The starting design is a nanobody modelled against a DUF4325 domain-containing protein from Flavobacterium.

Target sequence: MELILSNYGNVIATDNRSGEIYDIIKKGLTKGESIIIDAKDVTISTKAARIIFGRLYKELKEQFNEKISFRNNNDLFNFSVNEGISTELEN

Starting nanobody: EVQLVESGGGLVQTGDSLRLSCAASGSTSSITVMAWFRQAPGKQRELVARVDLFGSTRYADFAKVRFTISRDTAKQTVYLQMSSLRPEDTAVYYCAVIGNFRVYWGQGTQVTVSS

In silico complex, binder last:
């Protein structure tokens, strides 16, 4: 399954949008699919990254990198995702 | 693949200081967050402090005054300076690093503070 993040906007920062993206990814994972995230031209807040990818990391642990892959992601996006994962570990 | 080597733990007395070190090796260029966690007997593992690649830090409430996290980016090493140690600081202290959407954990180093 390929998920094009820019279909949800070039800036992903709201709880509702983040929850929607998480639910789509979770449905794909439940069907046994691997998910390819296309992050071209997308900025994500650390809060949104926590809601989407931090939660997924906590649920999947080591399987996260087996089930989730990224394309066209830049260093700023990567920083936000790593920050989201880090923040979720605090809970 | 990141390997973590922790050091600096031991047995000390109330009021003493200790400096913990954690050196990261391997694929370290992707590391964006380095952190210390601790786990006391019978308790859940808890954050002590973290630092990101820009130098921004966060501390648990119990650590804000007495502990200082720092990193040496050239050595890919994170430090925890612990001052005014108390018996309740007794725990296994774990290094954690986050990079490439992955969390790496150290084996832990024991800190024991006697009265």
């Amino acid at each position: 399954m390929e998920l094009i993040l820019s279909n949800y906007g070039n800036v992903i920062a709201t709880d509702n949008r983040s929850g929607e993206i998480y639910d789509i990814i979770k449905k794909g994972l439940t069907k046994g699919e691997s998910i390819i995230i296309d992050a071209k031209d997308v900025t994500i807040s650390t809060k949104a990254a926590r809601i989407i990818f931090g939660r997924l990391y906590k649920e999947l642990k080591e399987q996260f990198n087996e089930k989730i892959s990224f394309r066209n992601n830049n260093d700023l996006f990567n920083f936000s995702v790593n920050e989201g994962i880090s923040t979720e570990l605090e809970n | 693949e990141v390997q973590l080597v922790e050091s600096g733990g031991g047995l000390v007395q109330t009021g003493d200081s200790l400096r913990l070190s954690c050196a990261a090796s391997g694929s370290t260029s992707s590391i964006t967050v380095m952190a210390w966690f601790r786990q006391a007997p019978g308790k859940q593992r808890e954050l002590v402090a973290r630092v990101d690649l820009f130098g921004s830090t966060r501390y648990a409430d119990f650590a804000k005054v007495r502990f200082t996290i720092s990193r040496d980016t050239a050595k890919q090493t994170v430090y925890l300076q612990m001052s005014s140690l108390r018996p309740e600081d007794t725990a296994v202290y774990y290094c954690a690093v986050i990079g490439n959407f992955r969390v790496y954990w150290g084996q832990g180093t024991q800190v024991t503070v006697s009265s």

Numbering runs sequentially along each chain, not by an antibody scheme. The nanobody sits on a mostly helical surface. Its CDR2 loop meets target F79, E83 and E90, its CDR3 reaches from target Y57 and F70 to N82 and S86, and its CDR1 touches target N82 and S86. Framework residues lie against target L89 and E90.

Every structure and every effect on binding here comes from computation, not experiment. Each step makes swaps in the incumbent, the best nanobody so far, and is judged against it.

Problem 1. Binder L53 rests on target F79, F101 nestles among target F64, F70, N78, V81 and N82, and R102 grazes target Y57 and N65. What follows from L to Y at position 53, F to E at 101 and R to T at 102?

Solution. The set is predicted to be very harmful, and no reliable pose emerges. A charge in the largely nonpolar pocket around binder position 101 is a plausible cause, though not isolated here.

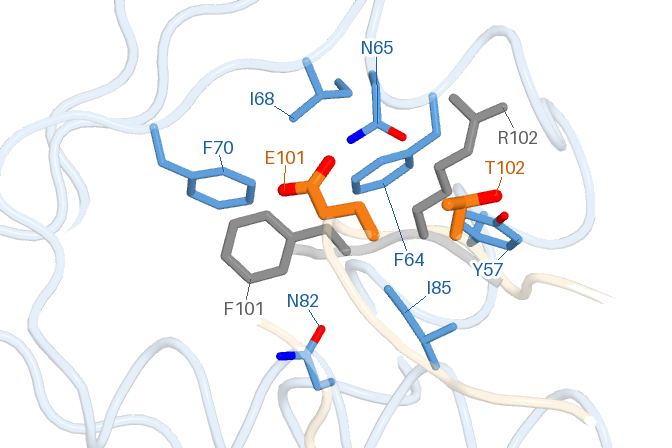
F to E at 101 and R to T at 102, overlaid on the incumbent's pose near target Y57, F64 and F70, with old side chains gray, new ones orange and target residues blue. Each close-up shows one of several predicted models, with close polar atoms joined by dashes; only those that persist from model to model count as bonds in the text.

Problem 2. Binder R50 forms salt bridges with target E83 and E90, D52 lies by target F79 and E83, and R102 is peripheral. How do R to A at position 50, D to E at 52 and R to K at 102 fare?

Solution. Predicted affinity is far lower, with no dependable pose. Removing a positive charge while keeping a negative one probably suits this acidic patch poorly.

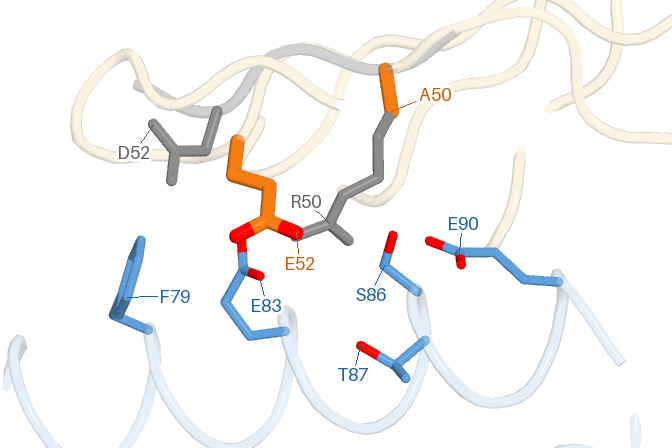
R to A at 50 and D to E at 52, overlaid on the incumbent's pose by target F79, E83 and E90.

Problem 3. Binder D52 and F54 contact target F79, while V103 lies against target Y57 and L89. What about D to I at position 52, F to V at 54 and V to D at 103?

Solution. These swaps are expected to hurt badly, and the placement becomes uncertain. Losing an aromatic ring and putting a charge beside hydrophobic residues could both contribute.

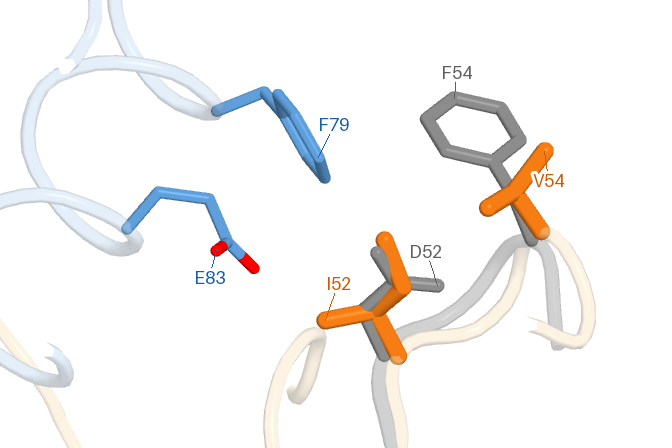
D to I at 52 and F to V at 54, overlaid on the incumbent's pose by target F79 and E83.

Problem 4. Binder N100 only brushes target N65 and N82. What does N to I at position 100 do?

Solution. It is predicted to be severely damaging, leaving no trustworthy pose. Such light contacts do not explain this. Asparagine adopts backbone angles that isoleucine resists, so it may support CDR3's shape.

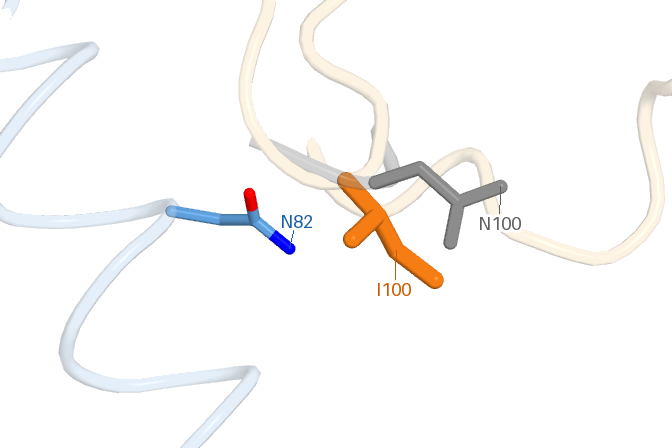
N to I at 100, overlaid on the incumbent's pose beside target N82.

Problem 5. Binder F54 touches target F79, F101 fills the pocket by target F70, and R102 skims target Y57 and N65. What comes of F to L at position 54, F to Q at 101 and R to Y at 102?

Solution. Predicted affinity falls steeply, and no convincing complex forms. Both phenylalanines lose their rings, which may cost packing, but the effects cannot be separated.

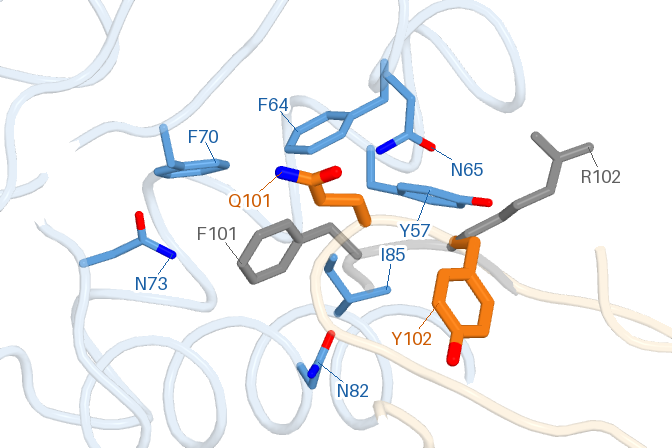
F to Q at 101 and R to Y at 102, overlaid on the incumbent's pose near target Y57, F64 and F70.

Problem 6. Binder S30 grazes target N82, V33 rests on target S86, and V103 meets target Y57 and L89. How do S to G at position 30, V to I at 33 and V to Q at 103 compare?

Solution. Together they are predicted to be harmful. Binder I33 contacts target E83, and Q103 adds target I85. However, binder R50 loses its salt bridge to target E90 and D52 leaves target F79, which may outweigh the gains.

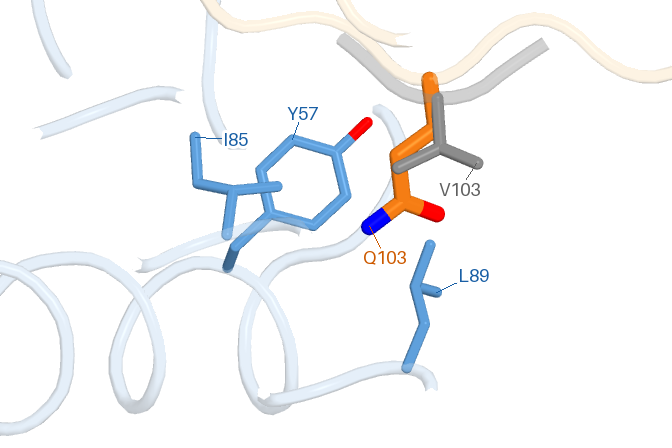
V to Q at 103, with target Y57, I85 and L89.

Problem 7. Binder T32 hydrogen-bonds to target N82, V33 touches target S86, and L53 touches target F79. What results from T to S at position 32, V to T at 33 and L to T at 53?

Solution. The trio is predicted to be helpful and becomes the incumbent. All three new residues touch the target only lightly, and binder D52 comes off target F79, so the contacts do not explain the gain.

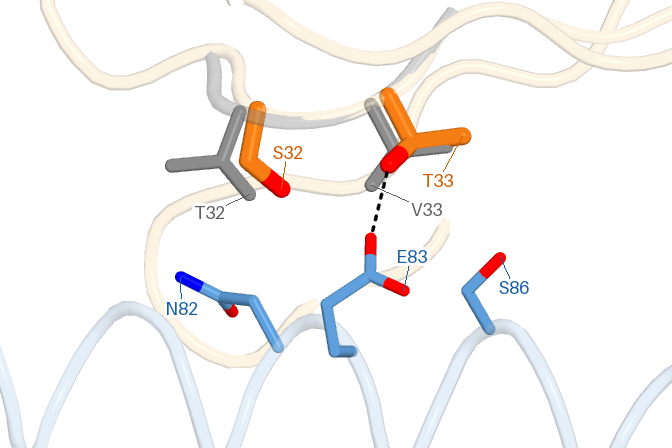
V to T at 33 and T to S at 32, with target N82, E83 and S86.

Problem 8. Binder R58 pairs with target E90, I98 lies on target N82 and S86, and F101 occupies its pocket. What happens with R to W at position 58, I to L at 98 and F to L at 101?

Solution. They are expected to hurt greatly, and the pose is unreliable. Tryptophan cannot form the salt bridge, and the leucines may fit their sites less well.

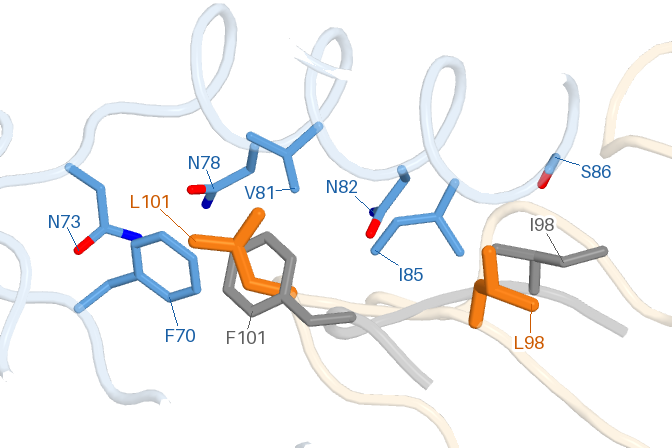
F to L at 101 and I to L at 98, with target F70, V81, N82 and S86.

Problem 9. Binder S32 skims target N82, R50 bridges target E83 and E90, and F101 contacts target F70 and V81. What about S to A at position 32, R to N at 50 and F to D at 101?

Solution. Predicted affinity is much lower, without a credible pose. Losing either the charge pairing or the aromatic packing might suffice.

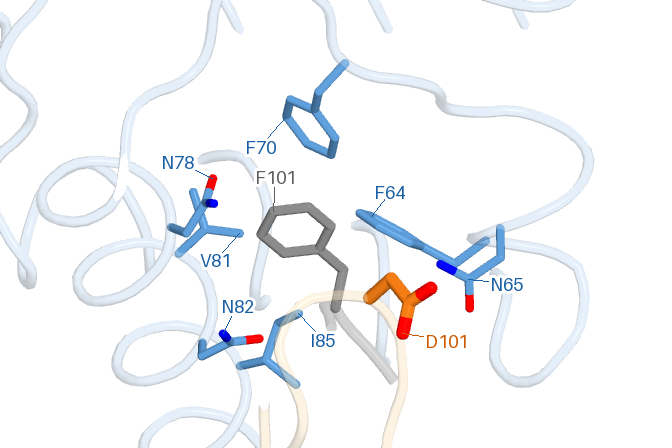
F to D at 101, overlaid on the incumbent's pose among target F64, F70 and V81.

Problem 10. Binder F101 packs against target F70, N78, V81 and N82, and its backbone hydrogen-bonds to target N65 and N82. What does F to D at position 101 do alone?

Solution. This too is predicted to be very damaging, with no settled pose, so this swap needs no help from the others. Aspartate probably leaves the pocket underfilled while burying a charge.

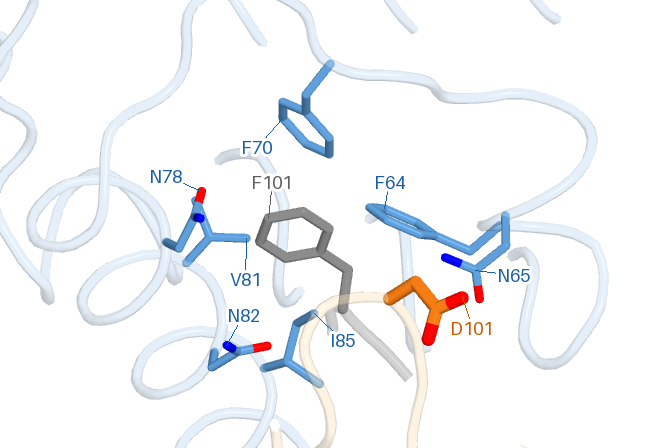
F to D at 101, overlaid on the incumbent's pose near target F70, N78 and N82.

Problem 11. Binder S32 and R102 touch the target lightly, both near target N82, while V103 rests on target Y57 and L89. How do S to Q at position 32, R to P at 102 and V to T at 103 fare?

Solution. The combination is predicted to be highly harmful, and its placement is doubtful. Proline at 102 may distort CDR3, and threonine makes a hydrophobic contact more polar.

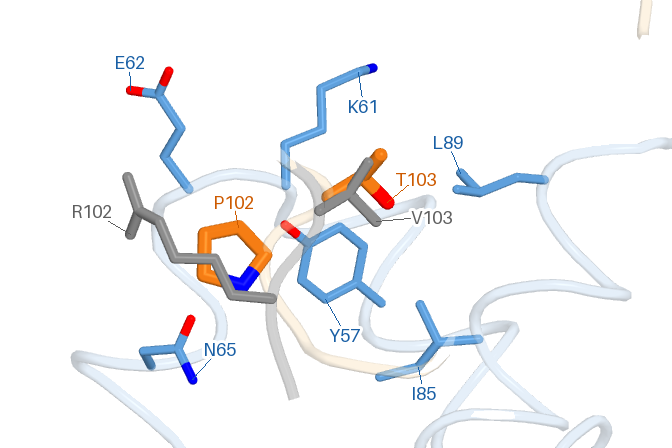
V to T at 103 and R to P at 102, overlaid on the incumbent's pose by target Y57, N65 and L89.

Problem 12. Binder N100 still just grazes target N65 and N82. What follows from N to F at position 100?

Solution. Predicted affinity drops sharply, again without a reliable pose. With isoleucine and phenylalanine both faring poorly, the loop may need a small polar residue here.

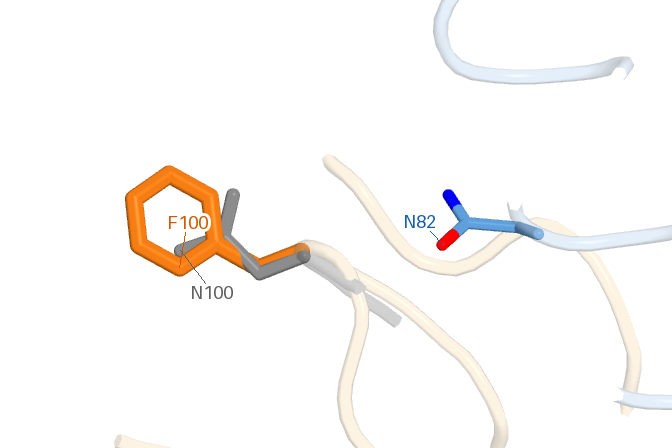
N to F at 100, beside target N82.

Problem 13. Binder S32 brushes target N82, T33 brushes target E83 and S86, and D52 sits near the like charge of target E83. What comes of S to W at position 32, T to R at 33 and D to W at 52?

Solution. The swaps are expected to hurt. Both tryptophans reach target F79, and binder R33 bonds with target E83, E90 and S86. Yet binder R50 loses target E83 and S86, and F54 loses target F79. The newcomers seem to displace existing partners.

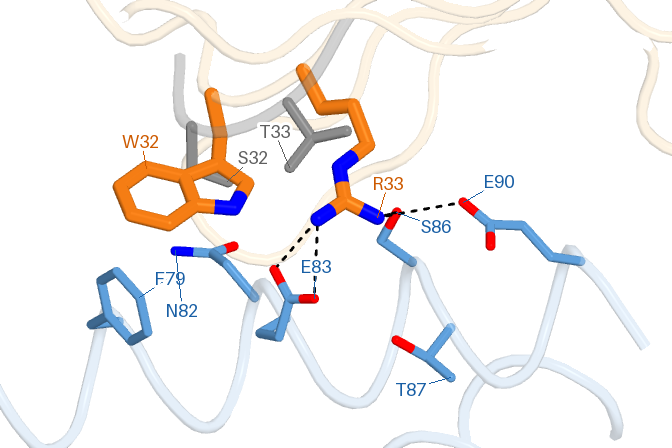
T to R at 33 and S to W at 32, with target F79, E83, S86 and E90.

Problem 14. Binder D52 is near target E83, F54 is on target F79, and I98 covers target N82 and S86. What about D to E at position 52, F to Y at 54 and I to S at 98?

Solution. They are predicted to be strongly damaging, and no clear pose results. Serine may leave a gap against the helix, though the other swaps could share the blame.

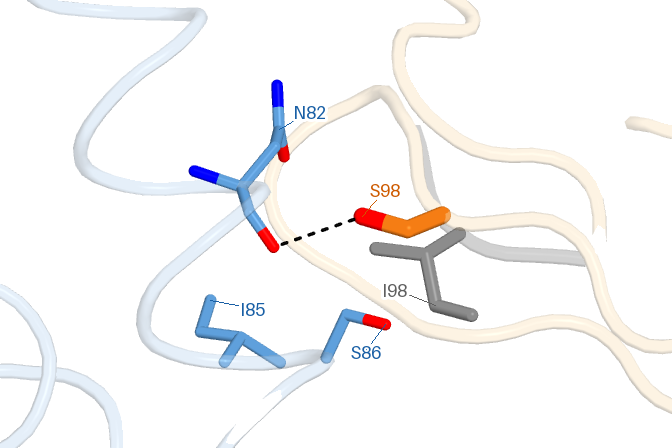
I to S at 98, with target N82, I85 and S86.

Problem 15. Binder F54 contacts target F79, while G99 and R102 skim target N82. What happens with F to L at position 54, G to R at 99 and R to Y at 102?

Solution. Predicted affinity is far lower, and the pose is uncertain. Replacing glycine could crowd or strain CDR3, but no swap is isolated.

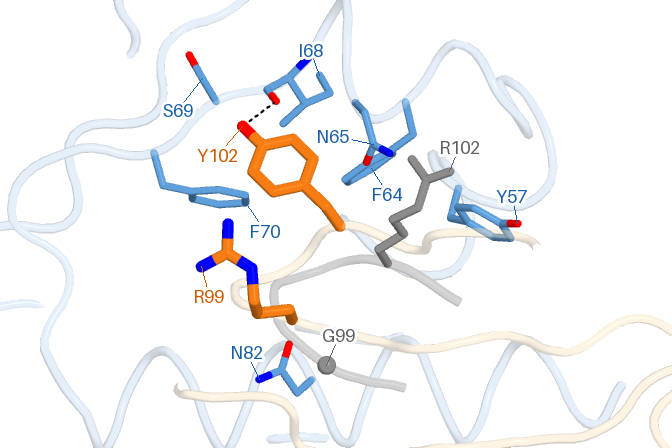
R to Y at 102 and G to R at 99, with target Y57, N65 and N82.

Problem 16. Binder T33 makes only glancing contact with target E83 and S86. What does T to I at position 33 do?

Solution. It is predicted to be advantageous and joins the incumbent. Binder I33 packs against both residues, and S32 settles onto target N82. The larger branched side chain probably fills spare room. It also appeared in step 6, where the accompanying swaps or the different background may have masked its value.

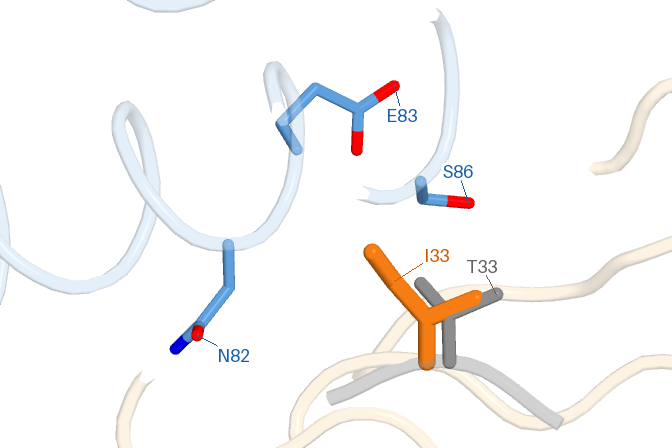
T to I at 33, with target N82, E83 and S86.

Problem 17. Binder V103 lies on target Y57 and L89, with a backbone hydrogen bond to Y57. How does V to P at position 103 fare?

Solution. It is expected to help greatly and is carried forward. Binder P103 keeps the packing but loses the hydrogen bond, and R102 loses one to target N65. Binder S32 gains contact with target F79 and a hydrogen bond to N82, F37 meets target L89, and D52 no longer crowds the charge of target E83. Proline may stiffen CDR3 in a shape that seats the whole nanobody better.

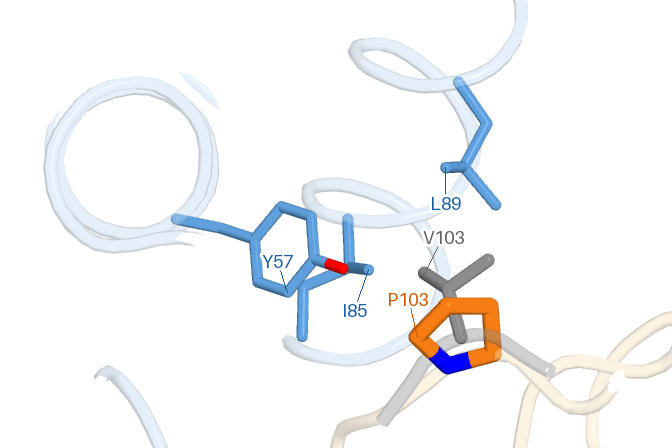
V to P at 103, with target Y57, I85 and L89.

Problem 18. Binder S32 touches target F79 and hydrogen-bonds to target N82. What results from S to D at position 32?

Solution. The swap is predicted to be tolerated, with essentially no change, so the incumbent stays. Binder D32 keeps the same contacts, and T53 gains one with target F79. Either small polar residue seems to serve.

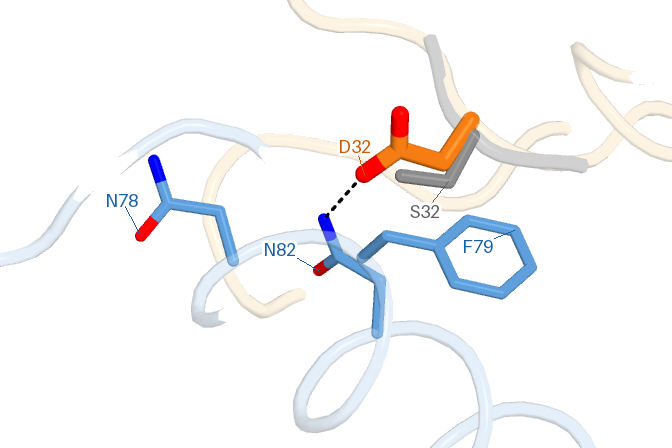
S to D at 32, with target N78, F79 and N82.

The best design is the one from step 17, with a confidently modelled interface and much higher predicted affinity than the start. It carries T to S at position 32, V to I at 33, L to T at 53 and V to P at 103.

Final nanobody: EVQLVESGGGLVQTGDSLRLSCAASGSTSSISIMAWFRQAPGKQRELVARVDTFGSTRYADFAKVRFTISRDTAKQTVYLQMSSLRPEDTAVYYCAVIGNFRPYWGQGTQVTVSS

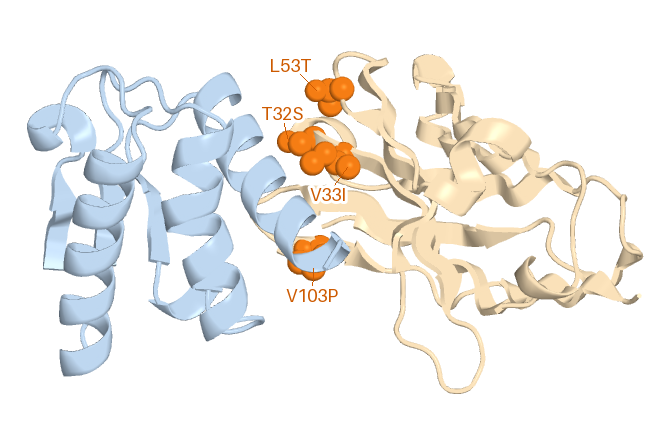
The final complex, with the target pale blue, the binder pale orange and side chains that differ from the start as orange spheres.

The predictions favor phenylalanine at binder position 101 against target F70 and V81, proline at 103 against target Y57 and L89, isoleucine at 33 against target E83, and a small polar residue at 32 facing target N82. They also favor keeping asparagine at 100. The best model retains binder R50 and R58 opposite target E83 and E90, F54 on target F79, and I98 along the helix, although these were only changed alongside other swaps. The predictions argue against an acid at binder position 101, bulky hydrophobic residues at 100, and large additions around 32, 33 and 52 that displace existing contacts.